# Variants of a minibinder against a Bacillaceae PQQ-binding-like beta-propeller repeat protein

The starting design is a 69-residue minibinder that lays a short strand, a loop and two helices against a PQQ-binding-like beta-propeller repeat protein from Bacillaceae. All structures described here, like all gains, losses and neutral effects, are computational estimates rather than measurements.

Target sequence, possibly one domain of the protein: MRLVNKYNDYELYEFESQSELKEYVEVNQSILINTKCVDKKKFYGISIKIKESTFIGIFGGVHGIKPSALIARMEKCILISIDEKIYCVDLKGNGMRWVKEFDSVVYEVMKVSDVTFLVICELGVVSLTYKGEKQWEHTSDVITDFELDSNILRLSTYEGEYSLLLDSGNVI

Starting binder sequence: QRRSFADFFNPSDKEDILAKHALLALMVDAFKEEKKEEGEDDEDKIKEELKKFVKGARELLRKYFESLQ

Backbone model:
């Protein structure tokens, strides 16, 4: 087990094999997500140490994009991106609430408010509630860079740079 | 809070992913040139077709890179 990144709210780990990940999950009485991944090439873990330690094992494919996580303390859940999907699991790491699949690889999940968050994908941006309800969707060319600044999301794509209003997803 | 391309990649796969994105960029350029030659100017239609195209292109690139292993 190797530390990939240490963030303020969680740590991302990588395992050498499927067996190593499964053994760790079993010993820690944790859950595994994305178990239907076609090509199990990557084996991740997210460790969250708030009041109670929470660990979530993750199977990943060949895209090479790291999982992104967002801890929603008010909703008592964790949003986790992997490949083209987002999983919403209970904060205690003992149950899955919902899963959604997107049209392109998910780069990152980002908090907007206590009600909504952003899903930044390869070919667009989606605003969701923490219950998985789509608020708006913006379809774009391949996103290469982005910056969240107050009520504006700045995007760089193969076609150029522009900004979205967070409330509506409309181009400024 | 600014994010760029390389911030999303697992460091152990960075070179393979950069090669896949370079090829994807060329394939997207070819797709757009084809749409120009066809005279298509419905931007919403082109964006939806681009989604389908990129999904297929990513799958092709995945299989191609697996065959090199």
């Amino acid at each position: 087990m190797r530390l990939v990144n240490k963030y303020n709210d969680y740590e991302l780990y990588e395992f050498e094999s499927q067996s190593e990940l499964k053994e760790y999950v079993e010993v820690n009485q944790s859950i595994l997500i994305n178990t239907k991944c076609v090509d199990k090439k990557k084996f991740y873990g997210i460790s969250i140490k708030i009041k109670e330690s929470t660990f979530i094992g993750i199977f990943g494919g060949v895209h090479g994009i790291k999982p992104s996580a967002l801890i929603a303390r008010m909703e008592k859940c964790i949003l986790i991106s992997i490949d083209e999907k987002i999983y919403c699991v209970d904060l205690k790491g003992n149950g899955m609430r919902w899963v959604k699949e997107f049209d392109s690889v998910v780069y990152e999940v980002m908090k907007v408010s206590d009600v909504t968050f952003l899903v930044i994908c390869e070919l667009g941006v989606v605003s969701l509630t923490y219950k998985g309800e789509k608020q708006w969707e913006h379809t774009s060319d391949v996103i290469t860079d982005f910056e969240l600044d107050s009520n504006i999301l700045r995007l760089s794509t193969y076609e150029g740079e522009y900004s979205l209003l967070l409330d509506s997803g409309n181009v400024i | 809070q600014r994010r760029s391309f390389a911030d999303f990649f697992n460091p152990s796969d960075k070179e393979d992913i950069l090669a896949k994105h370079a090829l994807l960029a060329l394939m997207v350029d070819a797709f757009k040139e084809e749409k120009k030659e066809e005279g298509e100017d419905d931007e919403d239609k082109i964006k939806e077709e681009l989604k389908k195209f990129v999904k297929g292109a990513r799958e092709l690139l995945r299989k191609y890179f697996e065959s090199l292993q």

The binder's N-terminal segment pairs with a target strand, with backbone hydrogen bonds from binder Q1, R3 and F5 to target L148, F146 and T144, respectively. In the binder's loop, F8 rests against target I65, Y107 and F146, while N10 hydrogen-bonds to target E14 and Y44. The first helix runs from target K42 past Y158 to D141 and E159. The second crosses target L123 and presents basic side chains to target D103, E122 and D39.

Each step mutates the incumbent, meaning the best design so far, and is judged against it.

## 1. H21->Q

The predicted effect of H21->Q on binding, judged against the starting design, is neutral. In the first helix, binder H21 makes a backbone hydrogen bond to target Y158, whereas glutamine only grazes that residue. Elsewhere, binder F5 and F9 gain contact with target Y107 and G64, respectively, while binder S12 loses its hydrogen bond to target K42 and binder D13 leaves target G64. These changes may offset one another. The starting design remains the incumbent.

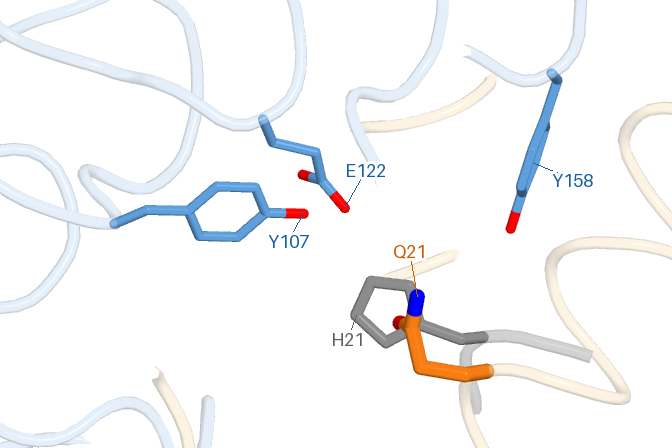
Binder mutation H21->Q, with the old side chain in gray, the new one in orange, and target Y107, E122 and Y158 in blue. The close-ups each come from a single predicted structure, whose polar contacts are dashed; the text goes by what most predictions agree on, which may be fewer bonds.

## 2. V54->E

The computed verdict on V54->E is reduced binding. Binder V54, in the second helix, lies against target L123. The variant cannot be placed with confidence, so its contacts are unknown. A plausible explanation is that glutamate replaces a hydrophobic contact with a negative charge near target E122 and D141. Valine is retained.

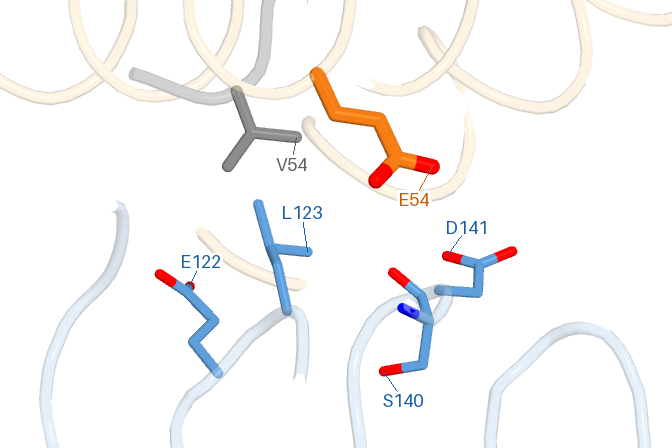
Binder mutation V54->E with target E122, L123, S140 and D141.

## 3. Q1->V/R3->K/F9->V

The predicted consequence of Q1->V/R3->K/F9->V is greatly strengthened binding. In the binder's strand, V1 keeps the glutamine's contact with target M110 and its backbone pairing with target L148. Binder K3 likewise keeps the salt bridge to target E108 and the pairing with target F146. In the loop, binder F9 leans on target I65, while the smaller V9 only skims target G64, I65 and K66.

Binder F5 shifts its packing from target T144 to I65 and Y107, and binder L50 reaches target L123. Binder D13 loses contact with target G64, and binder H21 its backbone hydrogen bond to target Y158. Valine's preference for strands may help at position 1, and a smaller residue at position 9 may let F5 settle, but this step cannot apportion the credit. The triple mutant becomes the incumbent.

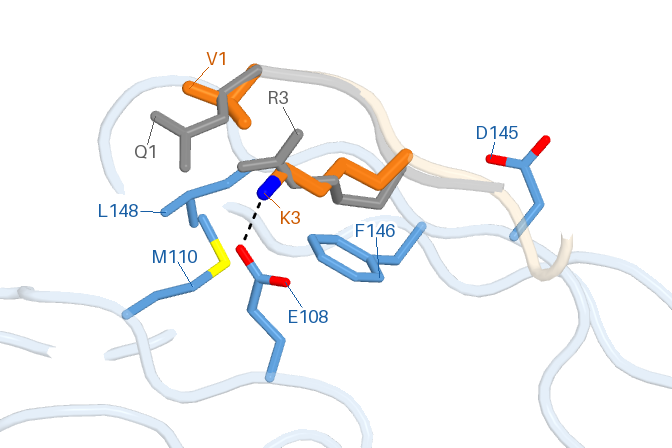
Binder mutations R3->K and Q1->V with target E108, M110, D145, F146 and L148.

## 4. L50->R

The modelled effect of L50->R on binding is a reduction. Binder L50, in the second helix, sits against target L123 and D141. Arginine gives up both contacts for a salt bridge with target E159, and binder H21 recovers its backbone hydrogen bond to target Y158. Together with step 2, this suggests that nonpolar cover for target L123 is worth more than an added ion pair nearby. Leucine stays.

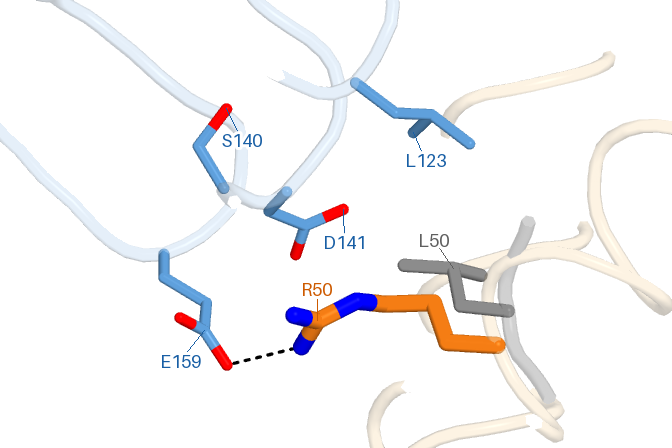
Binder mutation L50->R with target L123, S140, D141 and E159.

## 5. K3->Y/D13->N

The predicted verdict on K3->Y/D13->N is sharply reduced binding. Tyrosine at binder position 3 preserves the strand pairing with target F146 and touches target M110, but forfeits the salt bridge to target E108. In the first helix, binder N13 offers target K42 a hydrogen bond where aspartate forms a salt bridge.

Binder V1, F8 and L50 also lose contact with target M110, I65 and L123, respectively, although binder H21 gains contacts with target Y107, V142 and T144. Lost charge pairing and looser hydrophobic packing are likely contributors, and neither mutation can be blamed alone. Both are dropped.

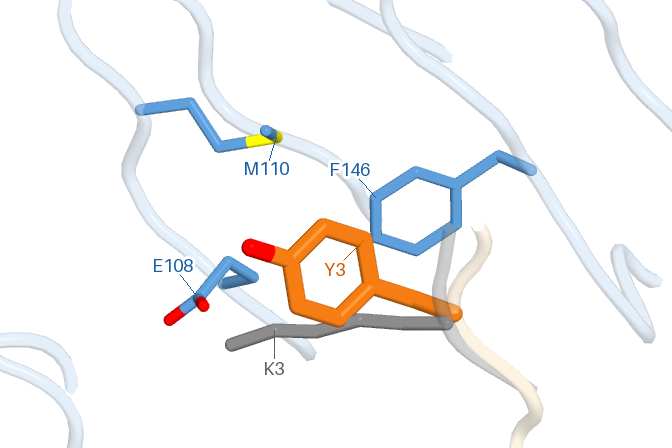
Binder mutation K3->Y with target E108, M110 and F146.

## 6. K32->H

The computed consequence of K32->H is strengthened binding. Binder K32, in the first helix, forms salt bridges with target D141 and E159. Histidine hydrogen-bonds to both and still lies against E159. Along the same helix, binder H21 gains packing and a backbone hydrogen bond with target Y158.

These target acids therefore seem not to require a full positive charge opposite them. A more compact polar side chain may satisfy them while letting the helix seat better. H32 is carried forward.

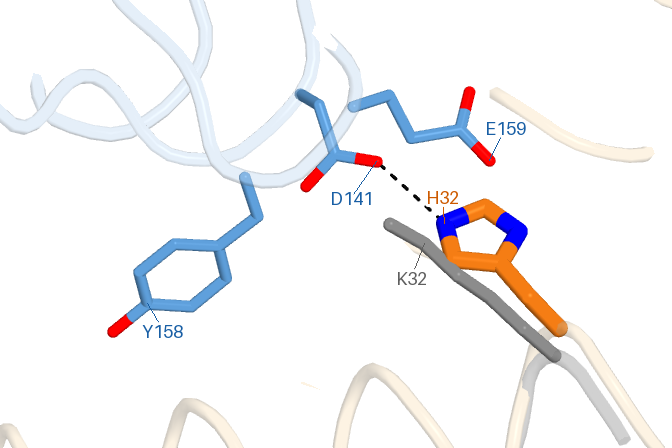
Binder mutation K32->H with target D141, Y158 and E159.

## 7. A25->K

Judged against the incumbent, the predicted effect of A25->K on binding is an improvement. Both alanine and lysine contact target Y158 from the first helix, and the only other change is that binder H32 loses its hydrogen bond to target E159. The contacts alone do not explain the gain. Lysine's long aliphatic stem may cover more of the tyrosine ring, and its charge may suit the acidic surroundings, although no salt bridge appears. K25 joins the incumbent.

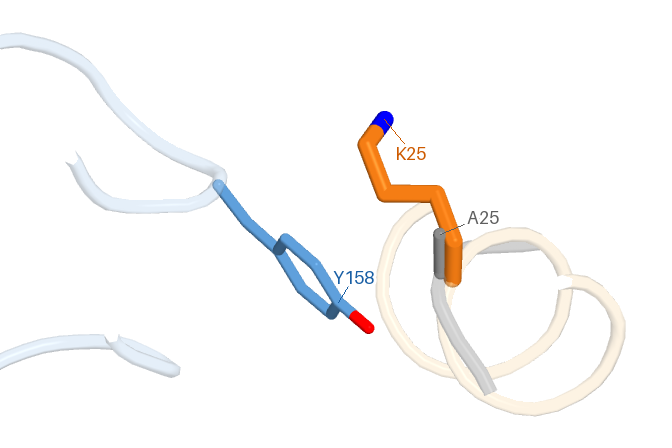
Binder mutation A25->K with target Y158.

## 8. K3->R

The modelled verdict on K3->R is essentially unchanged binding. Restoring the original arginine to the binder's strand preserves the salt bridge with target E108, along with the packing and backbone pairing at target F146. Either basic residue appears to serve. This hints that the gain in step 3 owes more to position 1, position 9 or both, although the surrounding sequence now differs. The incumbent keeps K3.

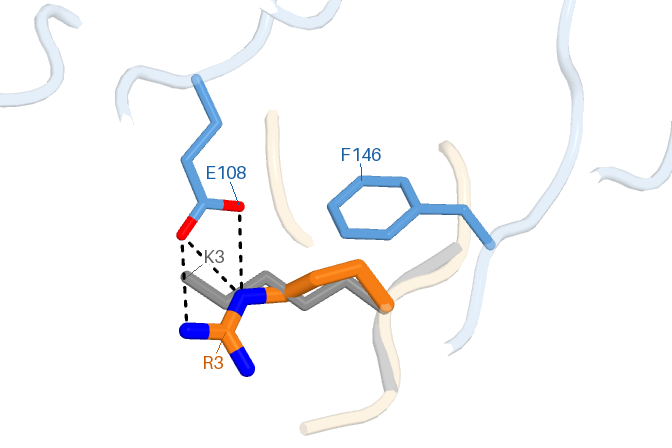
Binder mutation K3->R with target E108 and F146.

## 9. V1->D/K51->L

The expected consequence of V1->D/K51->L is weakened binding. Aspartate at binder position 1 loses the contact with target M110 and the backbone pairing with target L148, and sits instead beside the like charge of target E147. In the second helix, binder L51 still touches target D103 and L123 but cannot form the lysine's salt bridge to D103. Binder H21 also loses its backbone hydrogen bond to target Y158.

Each mutation makes the binder more negative opposite a target acid, so either could account for the loss. Neither is kept.

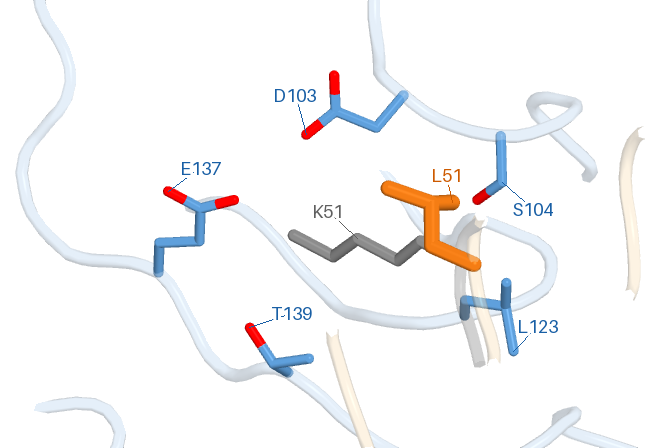
Binder mutation K51->L with target D103, S104, L123, E137 and T139.

## 10. H32->F

The predicted effect of H32->F on binding is a large reduction. Binder H32 hydrogen-bonds to target D141 and rests on target E159. Phenylalanine touches both acids but can hydrogen-bond to neither, and probably shields them from water without compensation. Lysine and histidine can both donate hydrogen bonds, which suggests that a donor matters here and that a ring alone is insufficient. Histidine is retained.

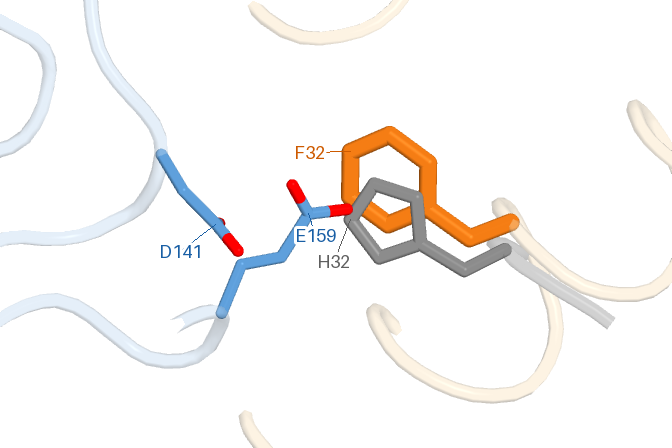
Binder mutation H32->F with target D141 and E159.

## 11. V9->R

The computed verdict on V9->R is reduced binding. Binder V9 has only glancing contact with the target loop from G64 to K66, while arginine makes a backbone hydrogen bond to K66. Binder H32, R58 and R62 gain contacts with target E159, H63 and V62, respectively, and binder H21 stops packing against target Y158.

These mostly added contacts do not readily explain the decline. A positive charge near target K66, or poorer seating at Y158, may contribute. Valine stays.

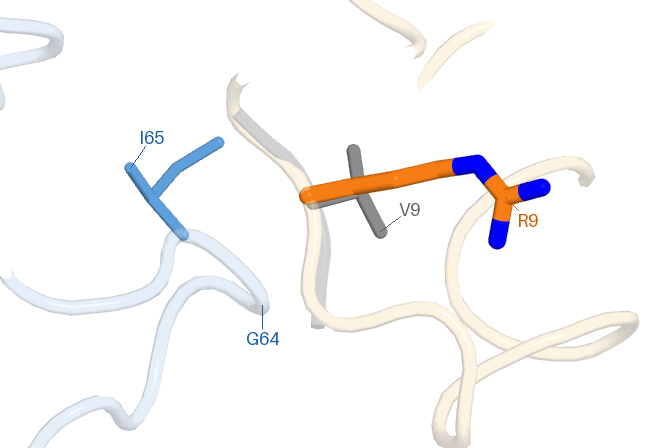
Binder mutation V9->R with target G64 and I65.

## 12. F8->R/L24->Y

The modelled consequence of F8->R/L24->Y is weakened binding. Binder F8 occupies the hydrophobic patch formed by target I65, Y107 and F146. Arginine stays against Y107 and adds hydrogen bonds to the target backbone and a salt bridge with target E108. However, it leaves I65 and F146 and brings its charge close to target K66. In the first helix, binder L24 scarcely reaches the target, whereas Y24 hydrogen-bonds to target E122 and lies against target V142 and Y158.

Binder V1 also releases target M110 and L148, and binder H21 loses its backbone hydrogen bond to target Y158. Disruption of the patch and strand may outweigh the new contacts, but the separate effect of Y24 is unknown. The incumbent is unchanged.

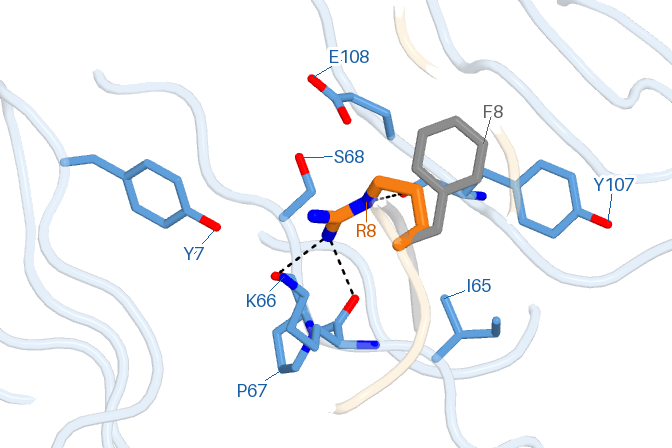
Binder mutation F8->R with target residues including I65, K66, P67, Y107 and E108.

## 13. S4->V/D13->S/K51->V

The predicted effect of S4->V/D13->S/K51->V on binding is a steep reduction. In the incumbent, binder S4 sits in the strand at the fringe of target T144 and D145, while binder D13 and K51 form salt bridges with target K42 and D103, respectively. The variant yields no reliable bound arrangement, so its contacts cannot be described.

Serine and valine cannot supply those ion pairs. Steps 5 and 9 are consistent with the charges being useful, although neither is ever removed alone. None of these mutations is kept.

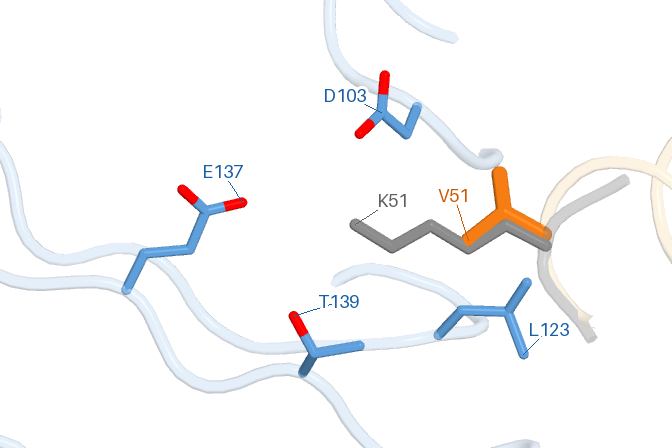
Binder mutation K51->V with target D103, L123, E137 and T139.

## 14. K3->R/H21->Q

The computed verdict on K3->R/H21->Q is improved binding. Binder R3 reproduces the lysine's contacts with target E108 and F146. Binder Q21 keeps a hydrogen bond to target Y158 while giving up the histidine's packing and backbone hydrogen bond there.

The contacts offer no clear reason for the gain. Each mutation alone is about neutral, in steps 8 and 1, although step 1 uses the starting sequence. Small benefits may add up, or glutamine may better suit a helix that now carries K25 and H32. Both mutations are carried forward.

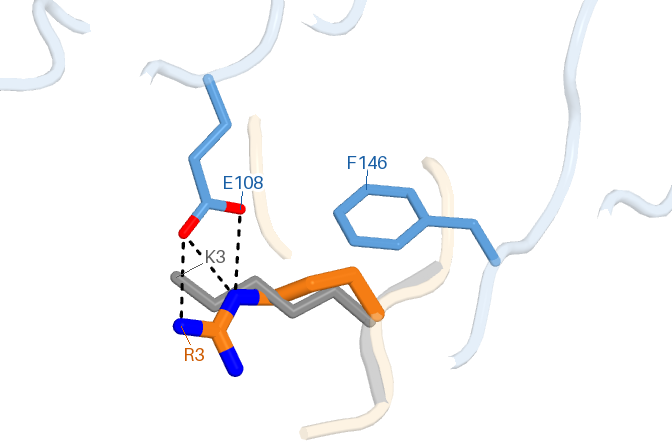
Binder mutation K3->R beside target E108 and F146.

## 15. K25->I

The predicted consequence of K25->I is weakened binding. Binder K25 lies on target Y158, whereas isoleucine contacts target V142 instead. Binder D29 takes up contact with Y158, and binder S12 hydrogen-bonds to target E14. However, binder H32 loses its packing against target E159, and binder E66 its salt bridge with target K41. Unlike alanine and lysine, isoleucine is beta-branched and may seat the helix differently, and it also lacks the lysine's charge. Lysine is retained.

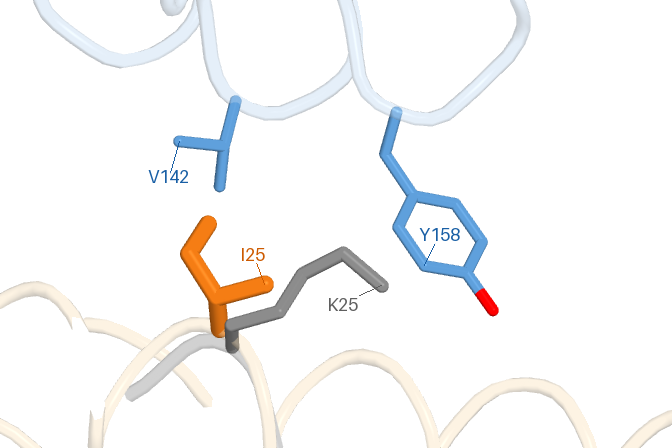
Binder mutation K25->I with target V142 and Y158.

## Final design and interface preferences

The best design overall comes from step 14 and is predicted to bind far better than the start. It carries Q1->V/F9->V/H21->Q/A25->K/K32->H, with position 3 back at arginine.

Final binder sequence: VRRSFADFVNPSDKEDILAKQALLKLMVDAFHEEKKEEGEDDEDKIKEELKKFVKGARELLRKYFESLQ

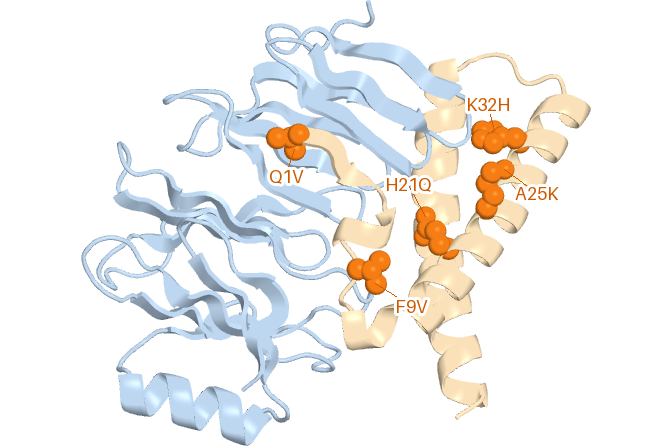
The final complex, with the target in pale blue, the binder in pale orange, and side chains that differ from the start as orange spheres.

The predictions favor a binder that pairs with the target strand from T144 to L148, with valine at position 1 beside target M110 and either arginine or lysine at position 3 opposite target E108. In the binder's loop, the best variants use F5 and F8 to cover the hydrophobic patch around target I65 and Y107, and a compact valine at position 9.

Along the first helix, the preferred design sets D13 opposite target K42, places Q21 and K25 on target Y158, and offers target D141 a hydrogen-bond donor at position 32, where histidine is the best residue tried. Along the second, it keeps nonpolar L50 and V54 on target L123 and a basic K51 beside target D103. The support for binder V1, F8, D13, Q21 and K51 comes from combined mutations and is less certain.

The predictions disfavor charged side chains in place of the nonpolar ones on target L123, phenylalanine against target D141 and E159, and isoleucine at binder position 25. Like charges beside target E147 or K66 are probably also best avoided, as is trading hydrophobic packing for an extra salt bridge.